Target, a putative bacterial gamma-glutamylcyclotransferase: MELLFVYGTLQDPAVQQRLIGRIVTGTPDTLEGFFKSSMSMSEGIYPLVIPRHGHEVNGLVLEITLEELLAMDVYETSAYRRVRVPLRSGRETWVYA

Starting minibinder: HETFEQAKFRLARRVKRILFRIASLGNPSYAPFKWEGQDRFVEVFEAILDASSREALAELERRFDDLLAEMARKYPGPMAEVEAQ

Backbone model:
Amino acid sequence: MELLFVYGTLQDPAVQQRLIGRIVTGTPDTLEGFFKSSMSMSEGIYPLVIPRHGHEVNGLVLEITLEELLAMDVYETSAYRRVRVPLRSGRETWVYA
Amino acid sequence: HETFEQAKFRLARRVKRILFRIASLGNPSYAPFKWEGQDRFVEVFEAILDASSREALAELERRFDDLLAEMARKYPGPMAEVEAQ
């Protein structure tokens, strides 16, 4: 099982159902030392997180299979990179950034 | 060739990668560099997000390159580690 911190559209149960065929009950957590911003593109607004001391991003930790994580990689496209980060809870998770 | 949006995304990604490398530095003696670097590189990143022309992007790229050079002079050790990644 893999842990994924989500702060954008992957929090939406409808998106989860479409991508991995189930809704994952996430647990609240916080990504410290980052702030949430966005980039406007012709096809839409893309949320992103940027390192910045004194800031934080609230979100959910999803517990998913490796297969499900790979499916989410396809959804996130080349716009994001998946990295490992520690969260306020002490959990280390993947995040799309 | 490369569109304005592609150029903007490419430059923004360059700056974001530097910010992530700075954030990943674990040496406690690098704290002054990490605090100043985050503040100054975030300012450039946010200006890129607001850019509306290729000319603005070119100026911001020069500003980013100048900032890299300045930080390398002021903090040669930690900046070398950031750039080596």

The site lay across target strands bearing Phe34, Phe35, Met39, Leu48, Ile50, Pro51 and Ala97, beside a loop holding Arg52 and His53. Both of the binder's first two helices reached the hydrophobic strand residues, and helix 2 also met the loop. All structures and binding effects described here were computed, not measured.

## Variant 1

A12E + V42N was predicted to weaken binding sharply. Binder Ala12 had grazed target Met39, and binder Val42 had rested against target Phe35 and Arg52. The variant could not be placed reliably on the target. Polar groups may have been costly beside these largely nonpolar contacts, though either substitution could have been responsible.

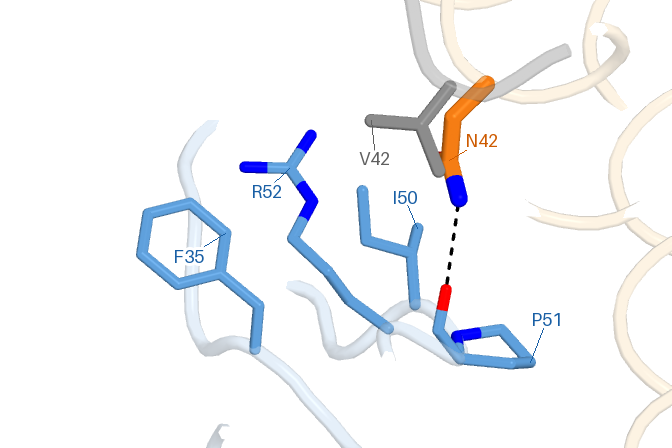
V42N near target Phe35, Ile50, Pro51 and Arg52, with the old side chain gray, the new one orange and target residues blue. The close-ups each come from a single predicted structure, whose polar contacts are dashed; the description keeps to bonds found in a majority of the models.

## Variant 2

With K16A + D39G + F45A, predicted binding was reduced. Binder Lys16 had lain against target Ile50, binder Phe45 had covered target Leu48 and Ile50, and binder Asp39 had hydrogen-bonded to target His53. No dependable complex emerged, plausibly because the smaller residues gave up both hydrophobic cover and a polar anchor.

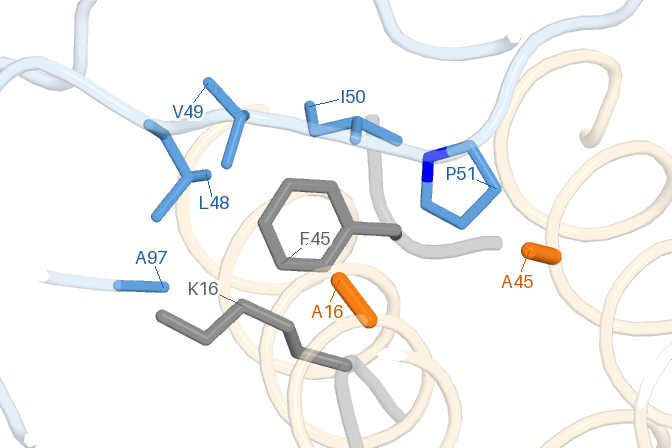
K16A and F45A near target Leu48, Ile50 and Ala97.

## Variant 3

E5D + A23S left predicted binding essentially unchanged. Binder Asp5 kept the contacts with target Met41 and Ser42 and no longer sat close to the like-charged target Glu43. Binder Ser23 touched target Pro51 as alanine had. These conservative substitutions were not kept.

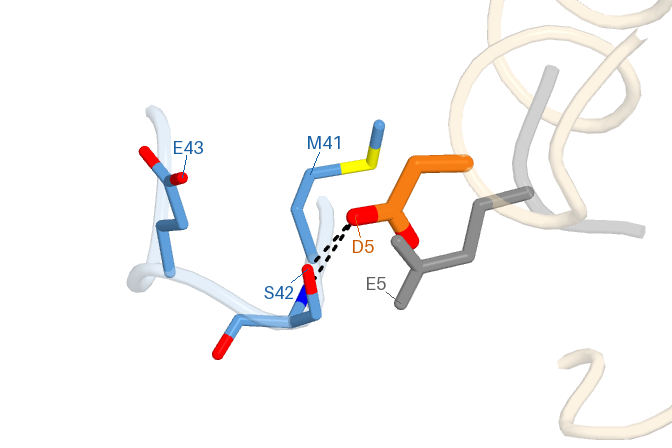
E5D beside target Met41, Ser42 and Glu43.

## Variant 4

Predicted binding fell steeply with L19M + D39Q. Binder Leu19 had leaned on target Pro51, and binder Asp39 had hydrogen-bonded to target His53. The new arrangement was uncertain. A more flexible side chain at 19, or the loss of an acid near the target's Arg52 loop, might explain the drop.

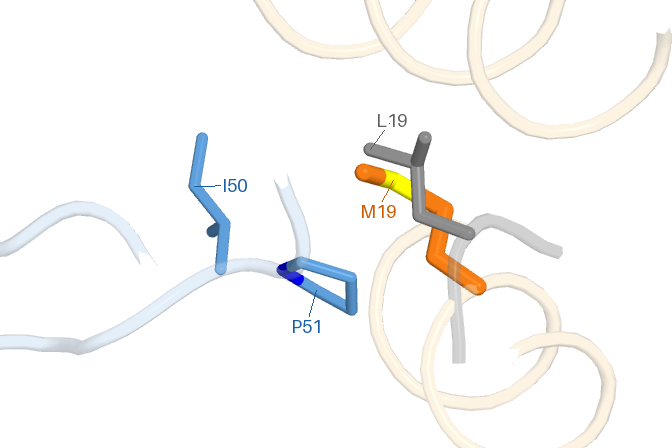
L19M beside target Ile50 and Pro51.

## Variant 5

A12I + R13F made no appreciable difference to predicted binding. Binder Ile12 met target Met39 more fully than alanine had, and binder Phe13 removed a positive charge near target Arg81 while only brushing it. The salt bridge from binder Glu46 to target Arg52 disappeared, perhaps offsetting any gain. The starting design remained the running best.

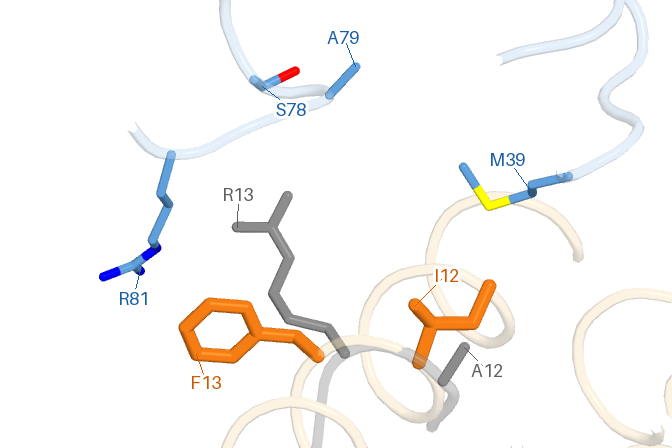
A12I and R13F near target Met39, Ala79 and Arg81.

## Variant 6

Q38E + L49N was predicted to strengthen binding. Binder Glu38 kept glutamine's contact with target Arg52 and its hydrogen bond to the backbone of target His53, and added packing and hydrogen bonding with the histidine itself. Binder Asn49 stayed against target Met39 while gaining a hydrogen bond to the backbone of target Ser38. Either new polar contact could have helped, and the variant became the running best.

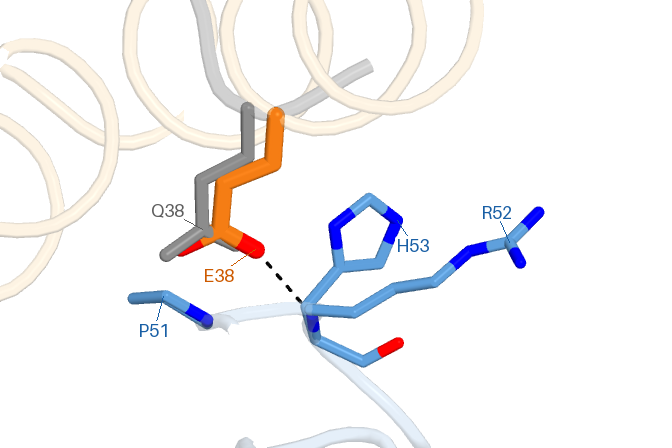
Q38E beside target Pro51, Arg52 and His53.

## Variant 7

For A12L + E38L + V42Q, predicted binding was greatly reduced, and the binder found no convincing position. Leucine at binder position 38 could not reproduce glutamate's side-chain hydrogen bonding to the target loop. Larger residues also replaced binder Ala12, near target Met39, and binder Val42, now against target Ile50 and Arg52, so the cause remained open.

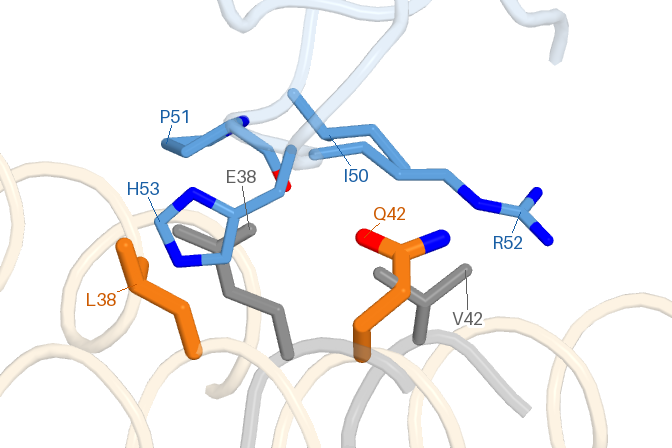
E38L and V42Q near target Ile50, Pro51, Arg52 and His53.

## Variant 8

L19I + E38Y was also predicted to weaken binding severely. No trustworthy interface was modelled. Isoleucine branches closer to the backbone and may have fitted target Pro51 less well than binder Leu19, while tyrosine put a bulky, neutral ring where binder Glu38 had engaged target Arg52 and His53.

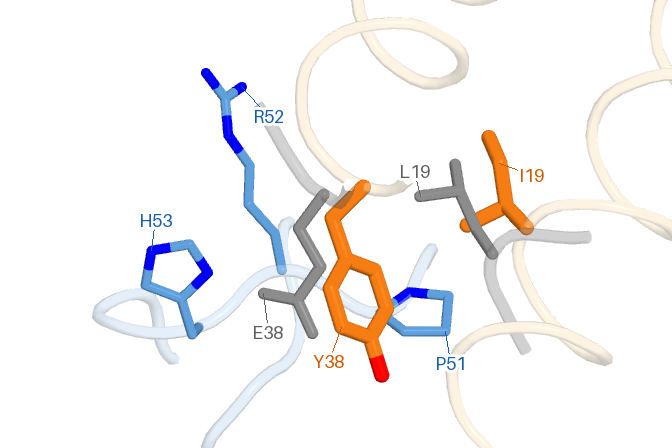
L19I and E38Y near target Pro51, Arg52 and His53.

## Variant 9

A23M + V42W reduced predicted binding. Both larger side chains kept the old contacts and reached further, binder Met23 to target Phe34 and binder Trp42 to target Phe35. However, binder Phe45 and Asn49 lost touch with target Met39. The added bulk may have shifted helix 2 at the expense of packing elsewhere.

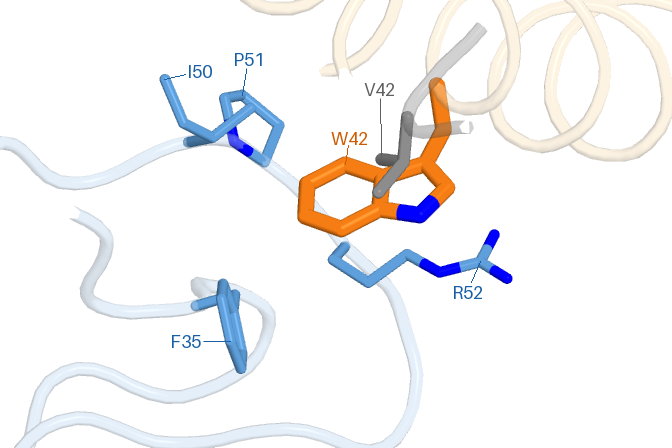
V42W among target Phe35, Ile50, Pro51 and Arg52.

## Variant 10

A large loss of predicted binding followed K16Y + A23M. In the running best, binder Lys16 lay along target Ile50 and hydrogen-bonded to the backbone of target Ala97, a combination that rigid tyrosine might not match. Methionine again enlarged binder position 23 beside target Pro51. The placement was too uncertain to test either explanation.

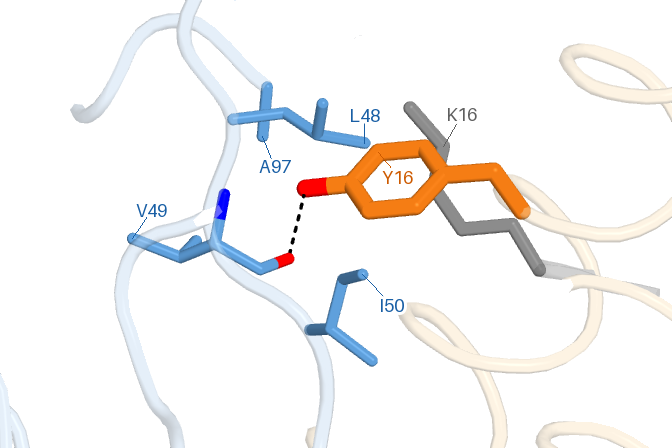
K16Y near target Leu48, Ile50 and Ala97.

## Variant 11

F20K + V42I was predicted to make binding much weaker, and gave no reliable complex. Binder Phe20 had nestled among target Phe34, Pro51 and Ala97, a nonpolar patch probably ill suited to lysine's charge. Isoleucine also added bulk at binder position 42, against target Ile50 and Arg52.

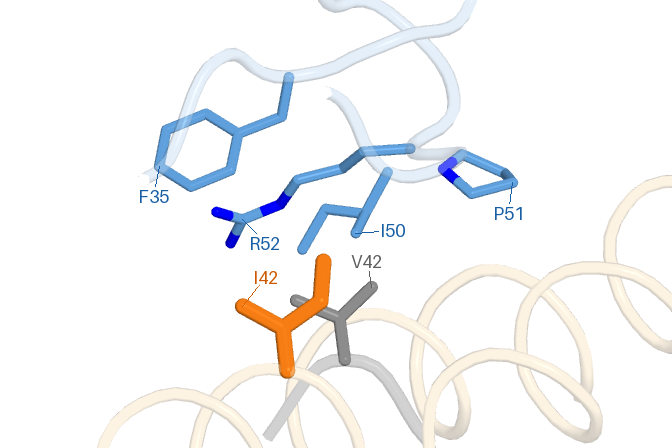
V42I among target Phe35, Ile50, Pro51 and Arg52.

## Variant 12

With R13I alone, predicted binding stayed about level. Binder Arg13 had been near target Arg81, whereas isoleucine made no lasting target contact. Together with variant 5, this suggested that the neighbouring positive charges cost little. The running best kept its arginine.

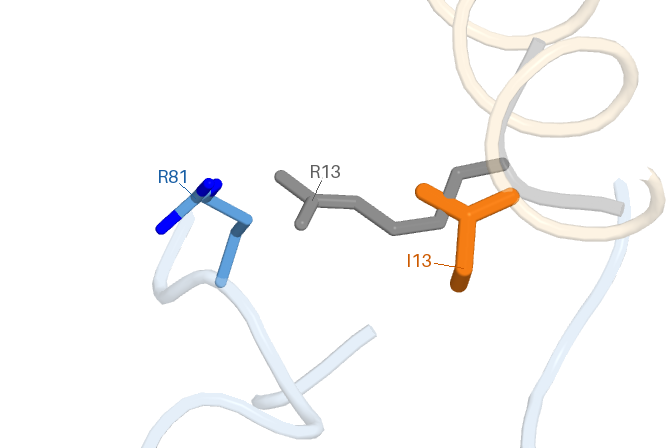
R13I near target Arg81.

## Variant 13

F9H + V42M + E46A was predicted to weaken binding. Binder His9 kept phenylalanine's contact with target Ala79 and hydrogen-bonded to the backbone of target Ser78 and Ala79, but left target Met41. Binder Met42 touched the same residues as valine, and binder Ala46 gave up a faint contact with target Phe35. Binder Leu19 also parted from target Pro51, so lost packing may have outweighed the new hydrogen bonds.

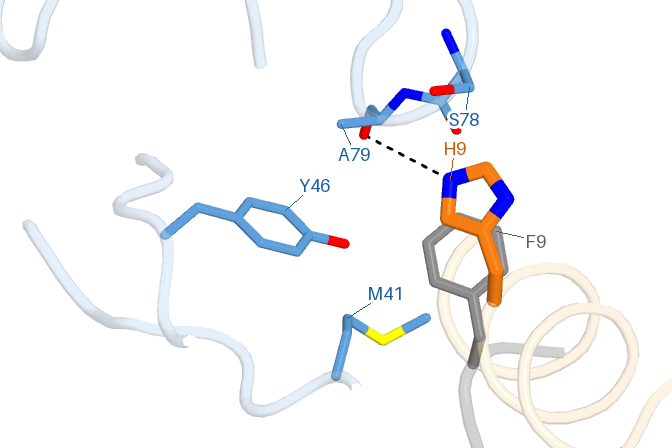
F9H near target Met41, Ser78 and Ala79.

## Variant 14

V42A on its own improved predicted binding and became the running best. Binder Ala42 kept valine's contact with target Arg52 but no longer reached target Ile50, and binder Phe9 lost contact with target Ala79. The contacts did not explain the gain. A smaller residue may have let helix 2 settle more comfortably, consistent with the poorer showing of every other replacement at 42, although those all came with other substitutions.

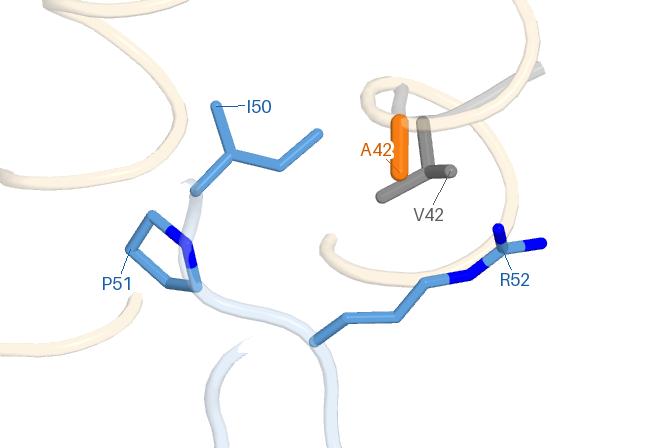
V42A beside target Ile50, Pro51 and Arg52.

## Variant 15

Predicted binding improved with W35E + E43D. Binder Glu35 stayed against target His53, though without tryptophan's hydrogen bond. Binder Asp43 formed a salt bridge with target Arg52, which the longer glutamate had only skimmed. The salt bridge and the extra negative charge near this loop were both plausible contributors, and the pair was carried forward.

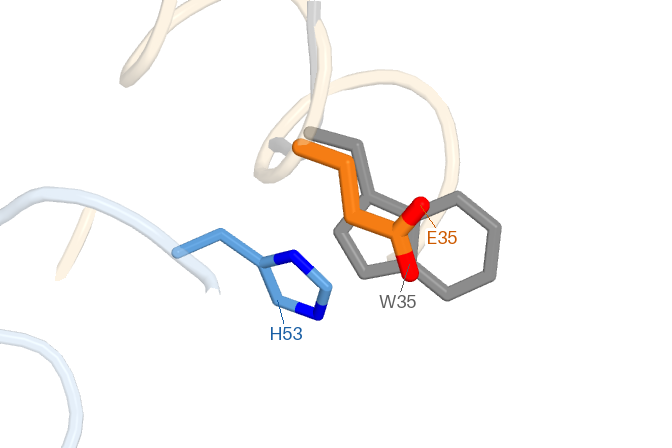
W35E beside target His53.

## Variant 16

K8R + A31E + G37A was predicted to strengthen binding and joined the running best. Binder Glu31 hydrogen-bonded to target His53, where alanine had made no stable contact. Binder Arg8 gave up lysine's packing against target Met39 and only grazed target Ser40. Binder Ala37, like glycine, stayed off the target but may have steadied helix 2. Binder Glu38 also gained packing against the target loop, and the credit could not be divided.

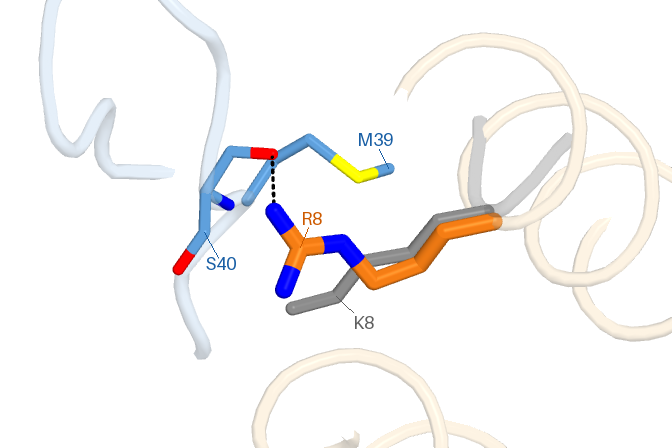
K8R near target Met39 and Ser40.

## Variant 17

With A12S + L19R, predicted binding was heavily reduced. Binder Ala12 had by now settled against target Met39, and binder Leu19 against target Ile50 and Pro51. No credible arrangement remained, probably reflecting the cost of a hydroxyl or a charge against these hydrophobic surfaces.

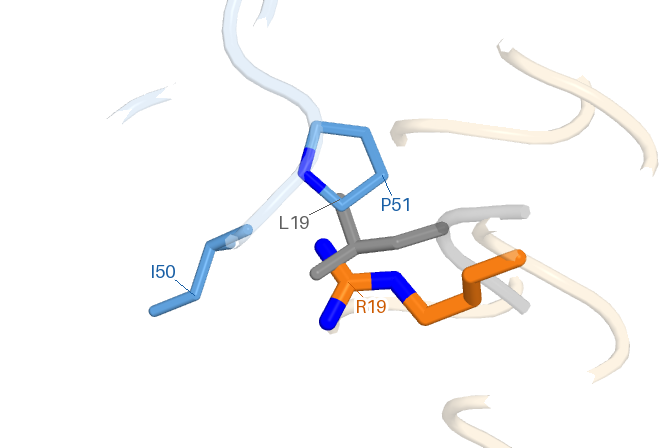
L19R beside target Ile50 and Pro51.

## Variant 18

E38L alone was predicted to weaken binding. Binder Glu38 had lain along target Pro51, Arg52 and His53 and hydrogen-bonded to the backbone of the latter two. Leucine retained only the proline contact, and binder Asp39 lost its backbone hydrogen bond with target Arg52. The loop appeared to need a hydrogen-bond acceptor here more than a hydrophobic side chain.

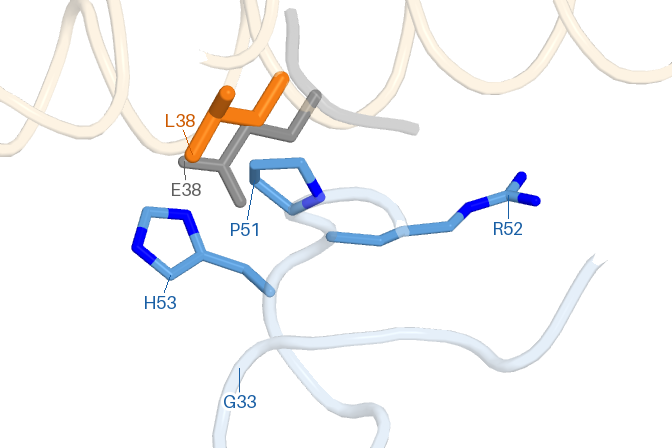
E38L beside target Pro51, Arg52 and His53.

## The resulting design

Variant 16 was the overall best, with a confidently modelled interface and much stronger predicted binding than the start. It carried K8R + A31E + W35E + G37A + Q38E + V42A + E43D + L49N.

Final sequence: HETFEQARFRLARRVKRILFRIASLGNPSYEPFKEEAEDRFADVFEAINDASSREALAELERRFDDLLAEMARKYPGPMAEVEAQ

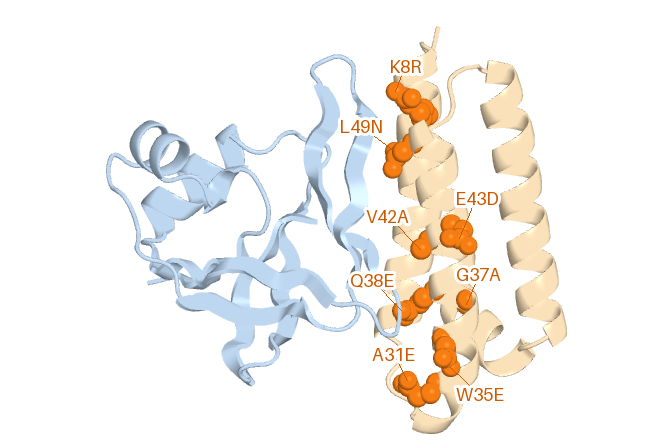
The final complex, with the target pale blue, the binder pale orange and side chains that differ from the start as orange spheres.

The predictions favored acidic binder residues around the target's Arg52 and His53: Glu31 and Glu35 at the histidine, Asp39 and Asp43 bridging to the arginine, and Glu38 hydrogen-bonding to the loop backbone. Among these, only Glu38 was tested alone. They also favored a small alanine at binder position 42, and the best design held Asn49 against the backbone of target Ser38.

On the strands, the predictions favored keeping the original nonpolar cover. Binder Phe9, Ala12 and Phe45 met target Met39, with Phe45 also spanning target Leu48 and Ile50. Binder Leu19, Phe20 and Ala23 surrounded target Pro51, and binder Lys16 combined packing against target Ile50 with backbone hydrogen bonds. Binder position 13 appeared tolerant. The changes to avoid were leucine at binder position 38 and, on evidence from combined substitutions only, bulk at 23 or 42, polar residues at 12 or 20, and replacement of Lys16 or Leu19.